Fitting a helical minibinder to a response regulator

A protein surface that mixes oily and charged groups poses a chemical problem: a binder must cover the hydrocarbon without stranding polar atoms away from water. The site on this target, a DNA-binding response regulator from FCB group bacteria, was such a surface, with phenylalanine, leucine and isoleucine lying among charged and amide side chains. All structures and outcomes here were computed, so every statement about binding is a prediction and not a measurement.

Target sequence: MIMLTALGTTEDIVKGLDAGADDYLVKPFSFQELEARIKALLRRNKEVTSNLLTCDNLILDCNTRRAKRGNIDIDLTVKEYRLLEYFMTHQGVALSRITLLKDVWDKNFDTNTNIVDVYVNYLRVKIDRDFDKKLIHTVVGLGYIMNT

Starting binder sequence: SLFMKMMKLLIELLNIIIIISLAKSSPSSEYVAKLAKRLLKYLRKLKREDVTTKEFIKELKKAVKEIEDNSDDFKDEVDVMKQAIQWLKQQLQ

Folding the sequences together gives this model.
Amino acid sequence: MIMLTALGTTEDIVKGLDAGADDYLVKPFSFQELEARIKALLRRNKEVTSNLLTCDNLILDCNTRRAKRGNIDIDLTVKEYRLLEYFMTHQGVALSRITLLKDVWDKNFDTNTNIVDVYVNYLRVKIDRDFDKKLIHTVVGLGYIMNT
Amino acid sequence: SLFMKMMKLLIELLNIIIIISLAKSSPSSEYVAKLAKRLLKYLRKLKREDVTTKEFIKELKKAVKEIEDNSDDFKDEVDVMKQAIQWLKQQLQ
């Protein structure tokens, strides 16, 4: 049933179901009309979703800087947010400690990269520890990757 | 082809359903996200010709009913997916 409507009375409901169900079921659907309806829905929802990043059941709202995984709200510090956002915008890419230091901490090569490991661990505790599916993975000899 | 355009539109619609459902963070919305992800898997199989259009329509009908039964948040999306089912059935004849 494409559309069901109730008209407010038992008599109206019976008449409406007979006429309405028949009318809606036999209405021709041009591809162009259906395409326009779907695109309108996509536009309507784009403003709501344009600032959301997702990986599996993890979602990050870039406007509020808040994260959720499943039903669990995840509180992030400013640096944890920046690191997570970077991973989520580079999913599937192995990211070196040097790259992460440069792009997330805005630092050059003369700084010790251990801070990257510390913050990756902070993120793992918050987003991975209590879940069977881990999203942040170590790539031995290379750095870190976020995958589904 | 119009068939491939419909598949692309359905992919975009299902992705929107997933994102909105994850943002709501309830057990029913997580189930809806799971249903939409399963449909995306079927769409990829359909594009690879690993399932038939008839098989995909069957799964789409089932998933649309489950989404409708488990959420009031996607009434317009459910309606257009029902219309897409009818359009797809016409392509089989």

The 93-residue binder used mainly helices 1 and 4 to cover a helical stretch of the target running from Phe31 to Thr49. Every mutation was made in the binder, and each design was built on and compared with the working design, the best so far.

The first design changed isoleucine 20 to serine, serine 25 to tyrosine, lysine 82 to valine and tryptophan 87 to tyrosine. The verdict was a predicted loss. Ser20 only grazed the target's Thr49, which isoleucine had packed against. Tyr25, in a loop, traded a hydrogen bond to the backbone of target Gly70 for contact with Lys68, while Tyr87 still met target Phe31 and Leu34. The lost packing and hydrogen bond may both have mattered.

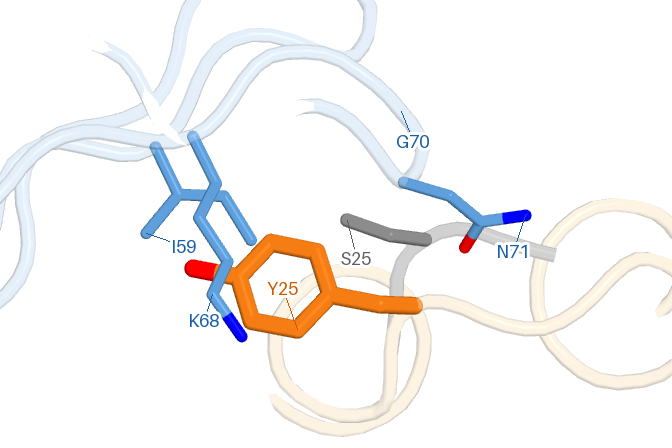
Serine 25 to tyrosine near target Lys68 and Gly70, with the old side chain gray, the new one orange and target residues blue. These views use one predicted model apiece and draw its polar contacts as dashes; the text goes by what most predictions agree on, which may be fewer bonds.

With lysine 5 to methionine, leucine 22 to glycine, serine 26 to glutamine and tryptophan 87 to leucine, predicted binding trailed far behind the working design. Met5 could not keep the salt bridge to target Glu35, and Gly22 gave up packing on target Thr54, though its backbone bonded to Lys68. Leu87 reached the same partners as tryptophan, but presumably covered less of them.

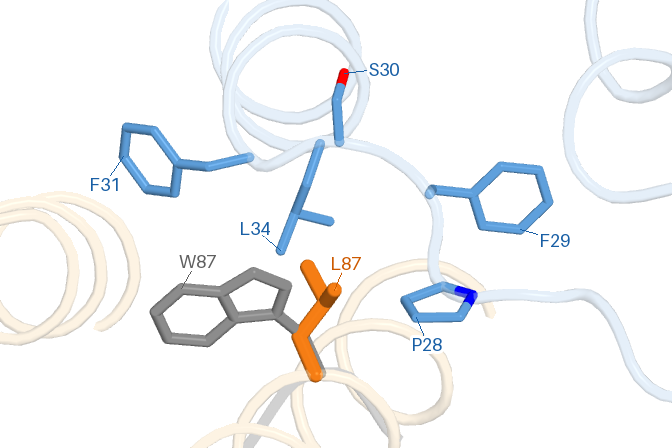
Tryptophan 87 to leucine near target Phe31 and Leu34, with the old binder laid onto the new pose.

Changing leucine 9 to tryptophan, isoleucine 20 to threonine, leucine 22 to tyrosine and glutamate 77 to tyrosine weakened the modelled interaction. Trp9 added a hydrogen bond to target Glu35 and reached Leu42. However, Tyr77 gave up a salt bridge to target Arg44, Thr20 scarcely met target Thr49, and the binder shifted. The new contacts apparently did not repay these changes.

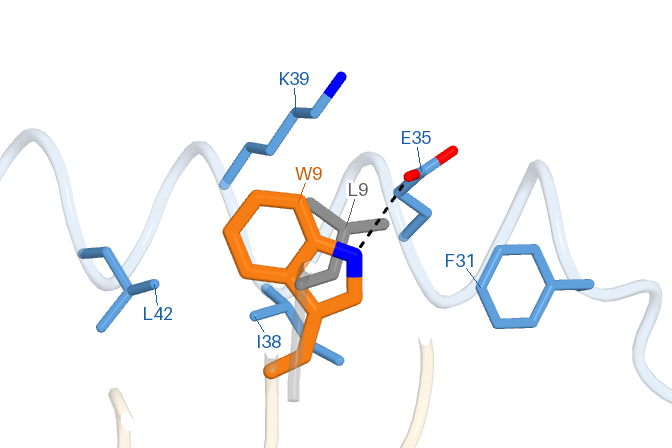
Leucine 9 to tryptophan among target Glu35, Ile38, Lys39 and Leu42.

Next came asparagine 15 to arginine and isoleucine 16 to glutamine. The verdict was a predicted gain, and this became the working design. Isoleucine had only packed against target Asn45 and Thr49, whereas the Gln16 amide hydrogen-bonded to Asn45 and the backbone of Leu42. Position 15 made no steady contact either way, so glutamine was the likelier cause. The gain came despite loss of the binder's Lys5 salt bridge.

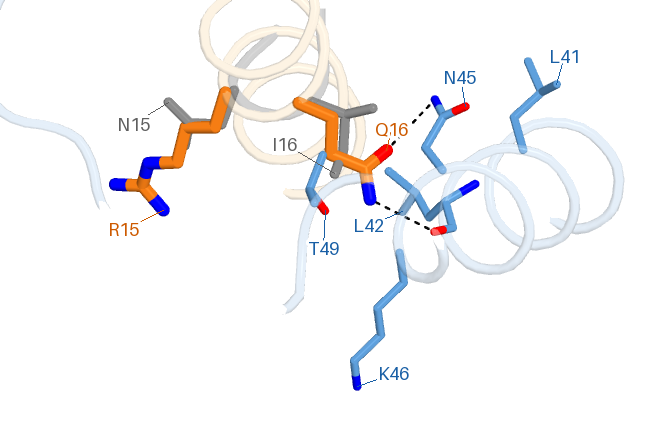
Isoleucine 16 to glutamine and asparagine 15 to arginine, with target Leu42, Asn45 and Thr49.

Binding by the variant with glutamate 12 to aspartate and glutamate 77 to isoleucine was predicted to trail the working design. Asp12 kept the contact with target Leu42. In helix 4, Glu77 had formed a salt bridge with target Arg44 and a hydrogen bond with Asn45. Isoleucine replaced both with packing on target Leu41, perhaps too little to compensate.

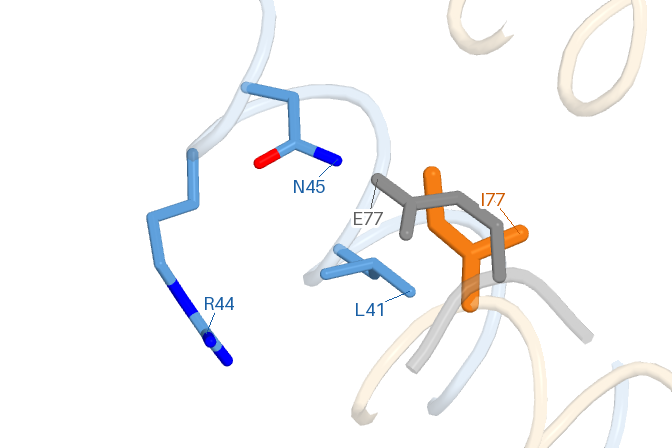
Glutamate 77 to isoleucine beside target Leu41, Arg44 and Asn45.

The design carrying alanine 23 to valine, glutamate 77 to aspartate, aspartate 79 to alanine and lysine 89 to glutamate lost predicted strength. Asp77 kept the charge but lost both polar links, probably because it was one carbon shorter. Position 23 also lost its backbone hydrogen bond to target Lys68. Positions 79 and 89 had no steady target partners.

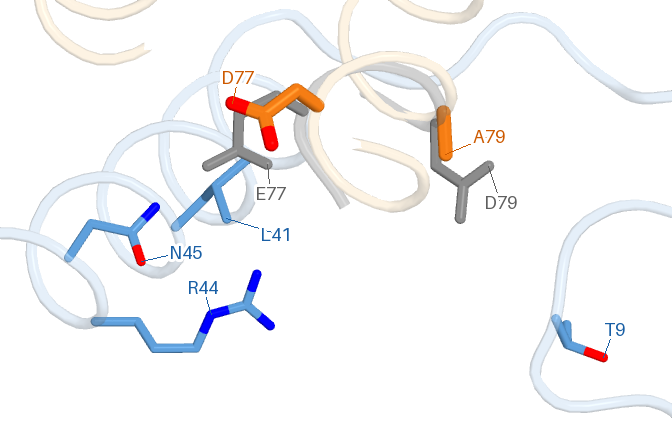
Glutamate 77 to aspartate and aspartate 79 to alanine, with target Leu41, Arg44 and Asn45.

Aspartate 76 to tyrosine, glutamate 77 to glutamine, tryptophan 87 to valine and lysine 89 to glutamine together gave a predicted loss. Neutralizing both acids left target Arg44 without either salt bridge. Small Val87 also fell out of contact with target Phe31, so both charge pairing and hydrophobic cover may have suffered.

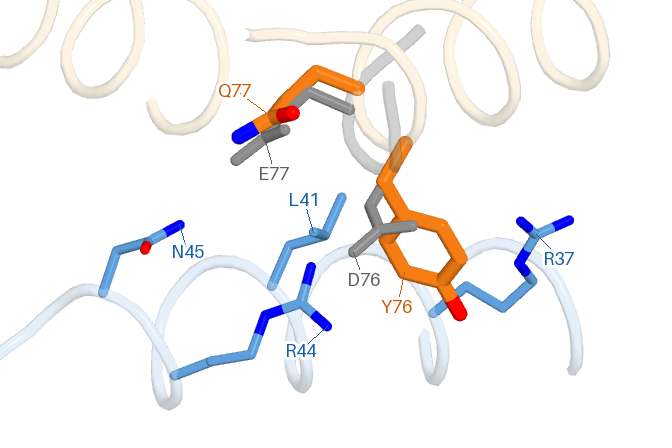
Aspartate 76 to tyrosine and glutamate 77 to glutamine near target Leu41, Arg44 and Asn45.

With leucine 9 to isoleucine, leucine 13 to lysine, isoleucine 20 to valine and glutamate 77 to serine, predicted binding fell far behind. No reliable bound arrangement emerged, so the new contacts could not be read. Leu13 had rested on target Leu42, and placing a charge against that oily side chain was one plausible cost.

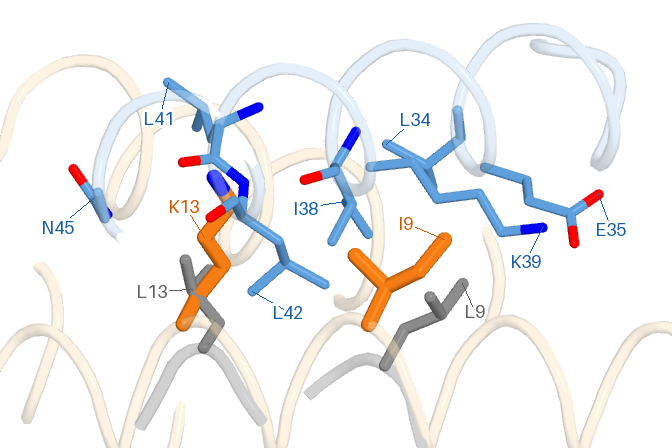
Leucine 9 to isoleucine and leucine 13 to lysine near target Ile38 and Leu42, with the variant laid onto the earlier design's pose.

Changing leucine 22 to tyrosine, lysine 24 to alanine, glutamate 30 to lysine and lysine 89 to arginine weakened the modelled interaction. Tyr22 kept the contact with target Asn57 and added Ile59, while the other positions touched the target faintly at most. The contacts did not explain this result.

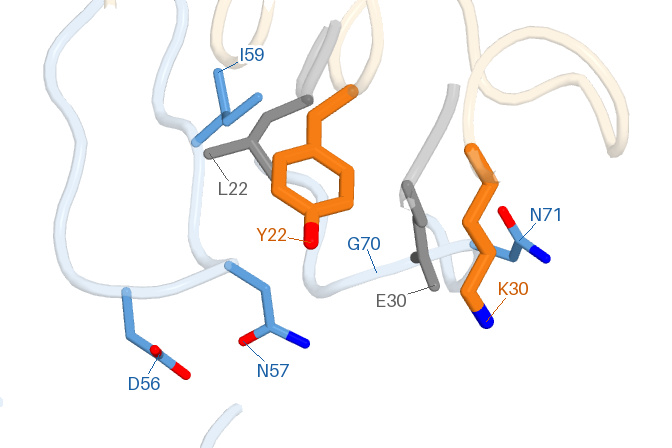
Leucine 22 to tyrosine and glutamate 30 to lysine, with target Asn57, Ile59 and Asn71.

Isoleucine 20 to alanine was then paired with glutamate 77 to aspartate. The verdict was a large predicted loss. Asp77 held the hydrogen bond to target Asn45 but again missed Arg44, and Ala20 surrendered most of its packing on target Asn45 and Thr49. Shortening two interface side chains seemed to remove support without replacing it locally.

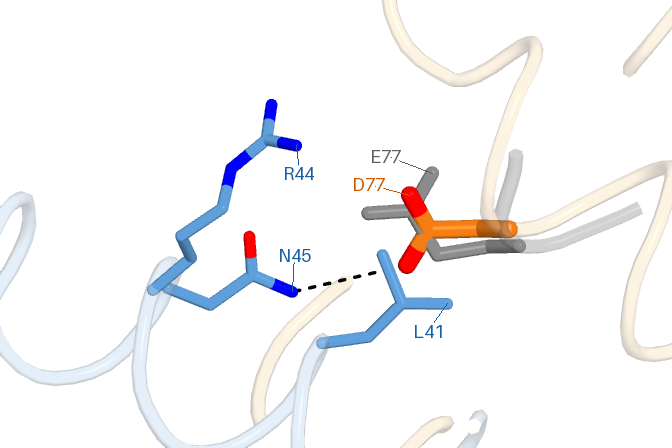
Glutamate 77 to aspartate beside target Leu41, Arg44 and Asn45.

Binding by the variant with leucine 13 to phenylalanine, glutamine 16 to arginine, glutamate 77 to methionine and alanine 84 to lysine was predicted to lag far behind. The model could not place this binder with confidence. Gln16 and Glu77 had both bonded to target Asn45, and larger residues at 13 and 84 may have crowded target Leu42 and Leu34, but no single cause could be identified.

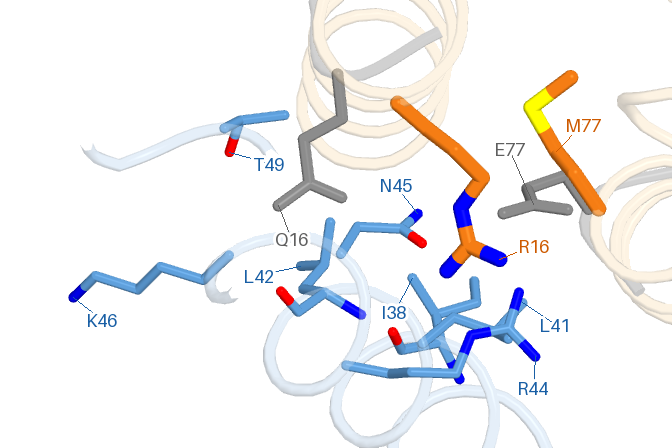
Glutamine 16 to arginine and glutamate 77 to methionine near target Leu42, Arg44 and Asn45, with the variant laid onto the earlier design's pose.

The design carrying alanine 23 to leucine, lysine 37 to glutamine, glutamate 77 to phenylalanine and valine 80 to isoleucine gained predicted strength and became the working design. The binder shifted. Phe77 gave up glutamate's polar links to pack on target Leu41, Ile80 extended its contacts to target Arg37, and Leu23 traded a backbone hydrogen bond for packing on target Leu52. Gln37, in helix 2, swapped a salt bridge with target Asp56 for a bond to its backbone. Broader hydrophobic packing plausibly outweighed the lost charge pairs, though no one mutation could be credited.

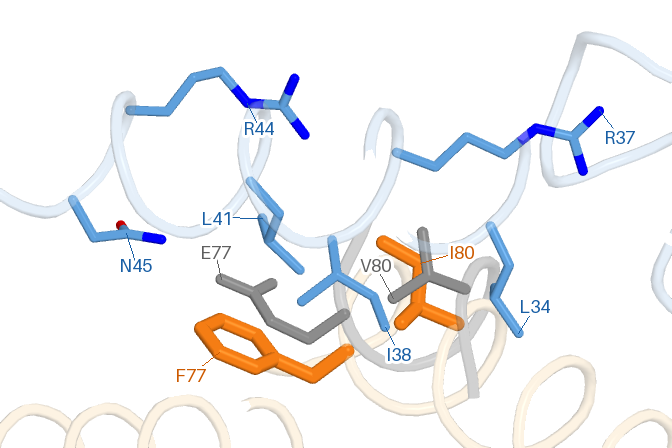
Valine 80 to isoleucine and glutamate 77 to phenylalanine, with target Arg37, Ile38 and Leu41.

Lysine 5 to leucine, isoleucine 19 to tryptophan, leucine 22 to aspartate and alanine 84 to arginine together gave a large predicted loss, with no dependable placement on the target. Ile19 had fitted against target Thr49 and Leu52, and Leu22 against target Thr54, Asn57 and Ile59. A bulky ring and a carboxylate may have suited these spots poorly.

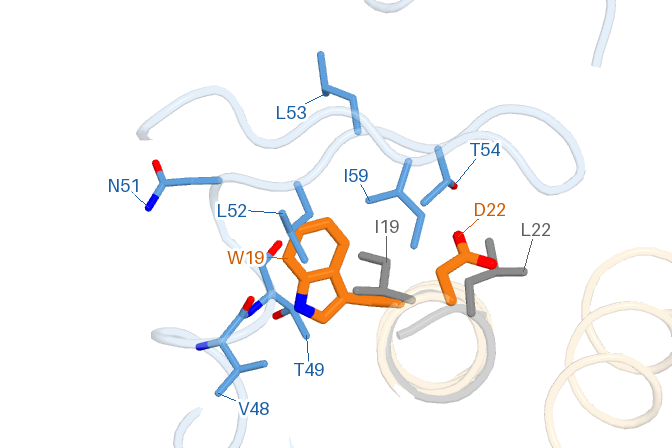
Isoleucine 19 to tryptophan and leucine 22 to aspartate near target Thr49, Leu52, Thr54 and Ile59, with the variant laid onto the earlier design's pose.

With lysine 5 to glycine and the binder's arginine 44 to tyrosine, predicted binding resembled that of the working design, which was retained. Gly5 only brushed target Phe31, but the binder's Leu9 now packed on that ring, possibly compensating. Binder position 44 made no steady target contact before or after.

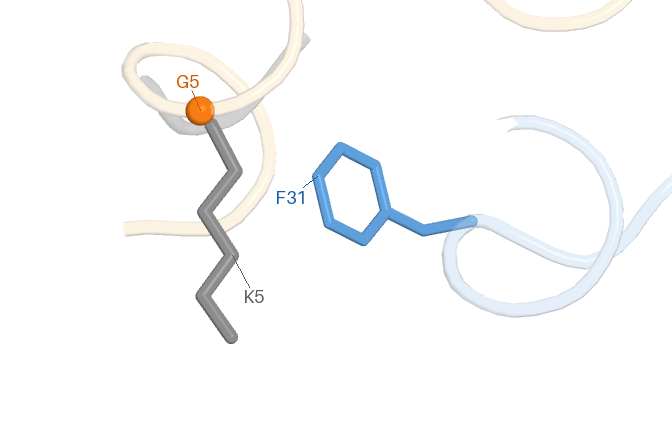
Lysine 5 to glycine beside target Phe31.

Changing glutamate 12 to isoleucine and aspartate 79 to isoleucine left the modelled interaction about as strong, and neither mutation was kept. Ile12 packed on target Leu42 as glutamate had, suggesting that this contact needed no charge, and position 79 still lacked a steady partner. Target Asn45 lost its bond to Gln16 but gained contact with Phe77.

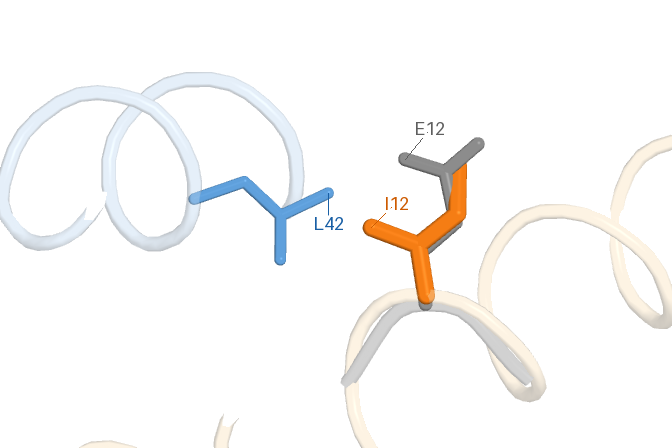
Glutamate 12 to isoleucine beside target Leu42.

The best design therefore carried Arg15, Gln16, Leu23, Gln37, Phe77 and Ile80. It was predicted to bind far better than the start, through a confidently modelled interface.

Final binder sequence: SLFMKMMKLLIELLRQIIIISLLKSSPSSEYVAKLAQRLLKYLRKLKREDVTTKEFIKELKKAVKEIEDNSDDFKDFVDIMKQAIQWLKQQLQ

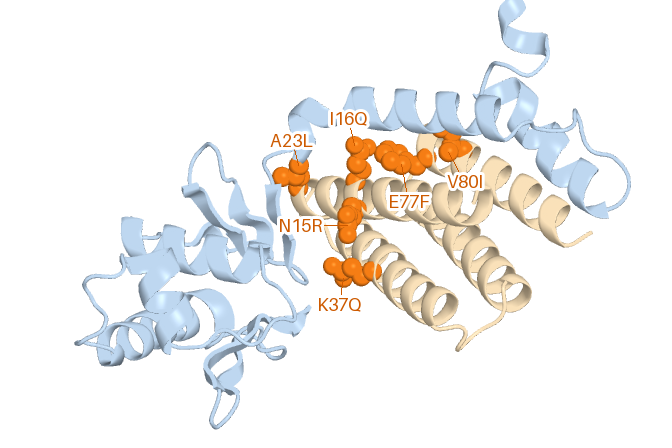
The final complex, with the target pale blue, the binder pale orange and side chains that differ from the start as orange spheres.

The predictions favored broad hydrophobic cover with a few well-placed polar groups. The binder's Leu2, Met6 and Trp87 covered target Phe31, while Leu9, Leu13, Phe77 and Ile80 shared the target's Ile38, Leu41 and Leu42. Aliphatic residues at binder positions 19, 22 and 23 lined the target's strands. The favored polar groups were an amide at 16 for target Asn45 and the Leu42 backbone, Gln83 for target Arg37, and an acid at 76 for target Arg44. Binder positions 5 and 12 appeared tolerant.

The predictions disfavored designs that shrank Ile20 or Trp87, put charges at 13 or 22, enlarged Ala84 to a basic residue, or shortened the acid at 77. Replacing that acid paid off only with phenylalanine, alongside other packing changes. Because mutations always came in groups, these preferences were inferences about combinations more than rules for single residues.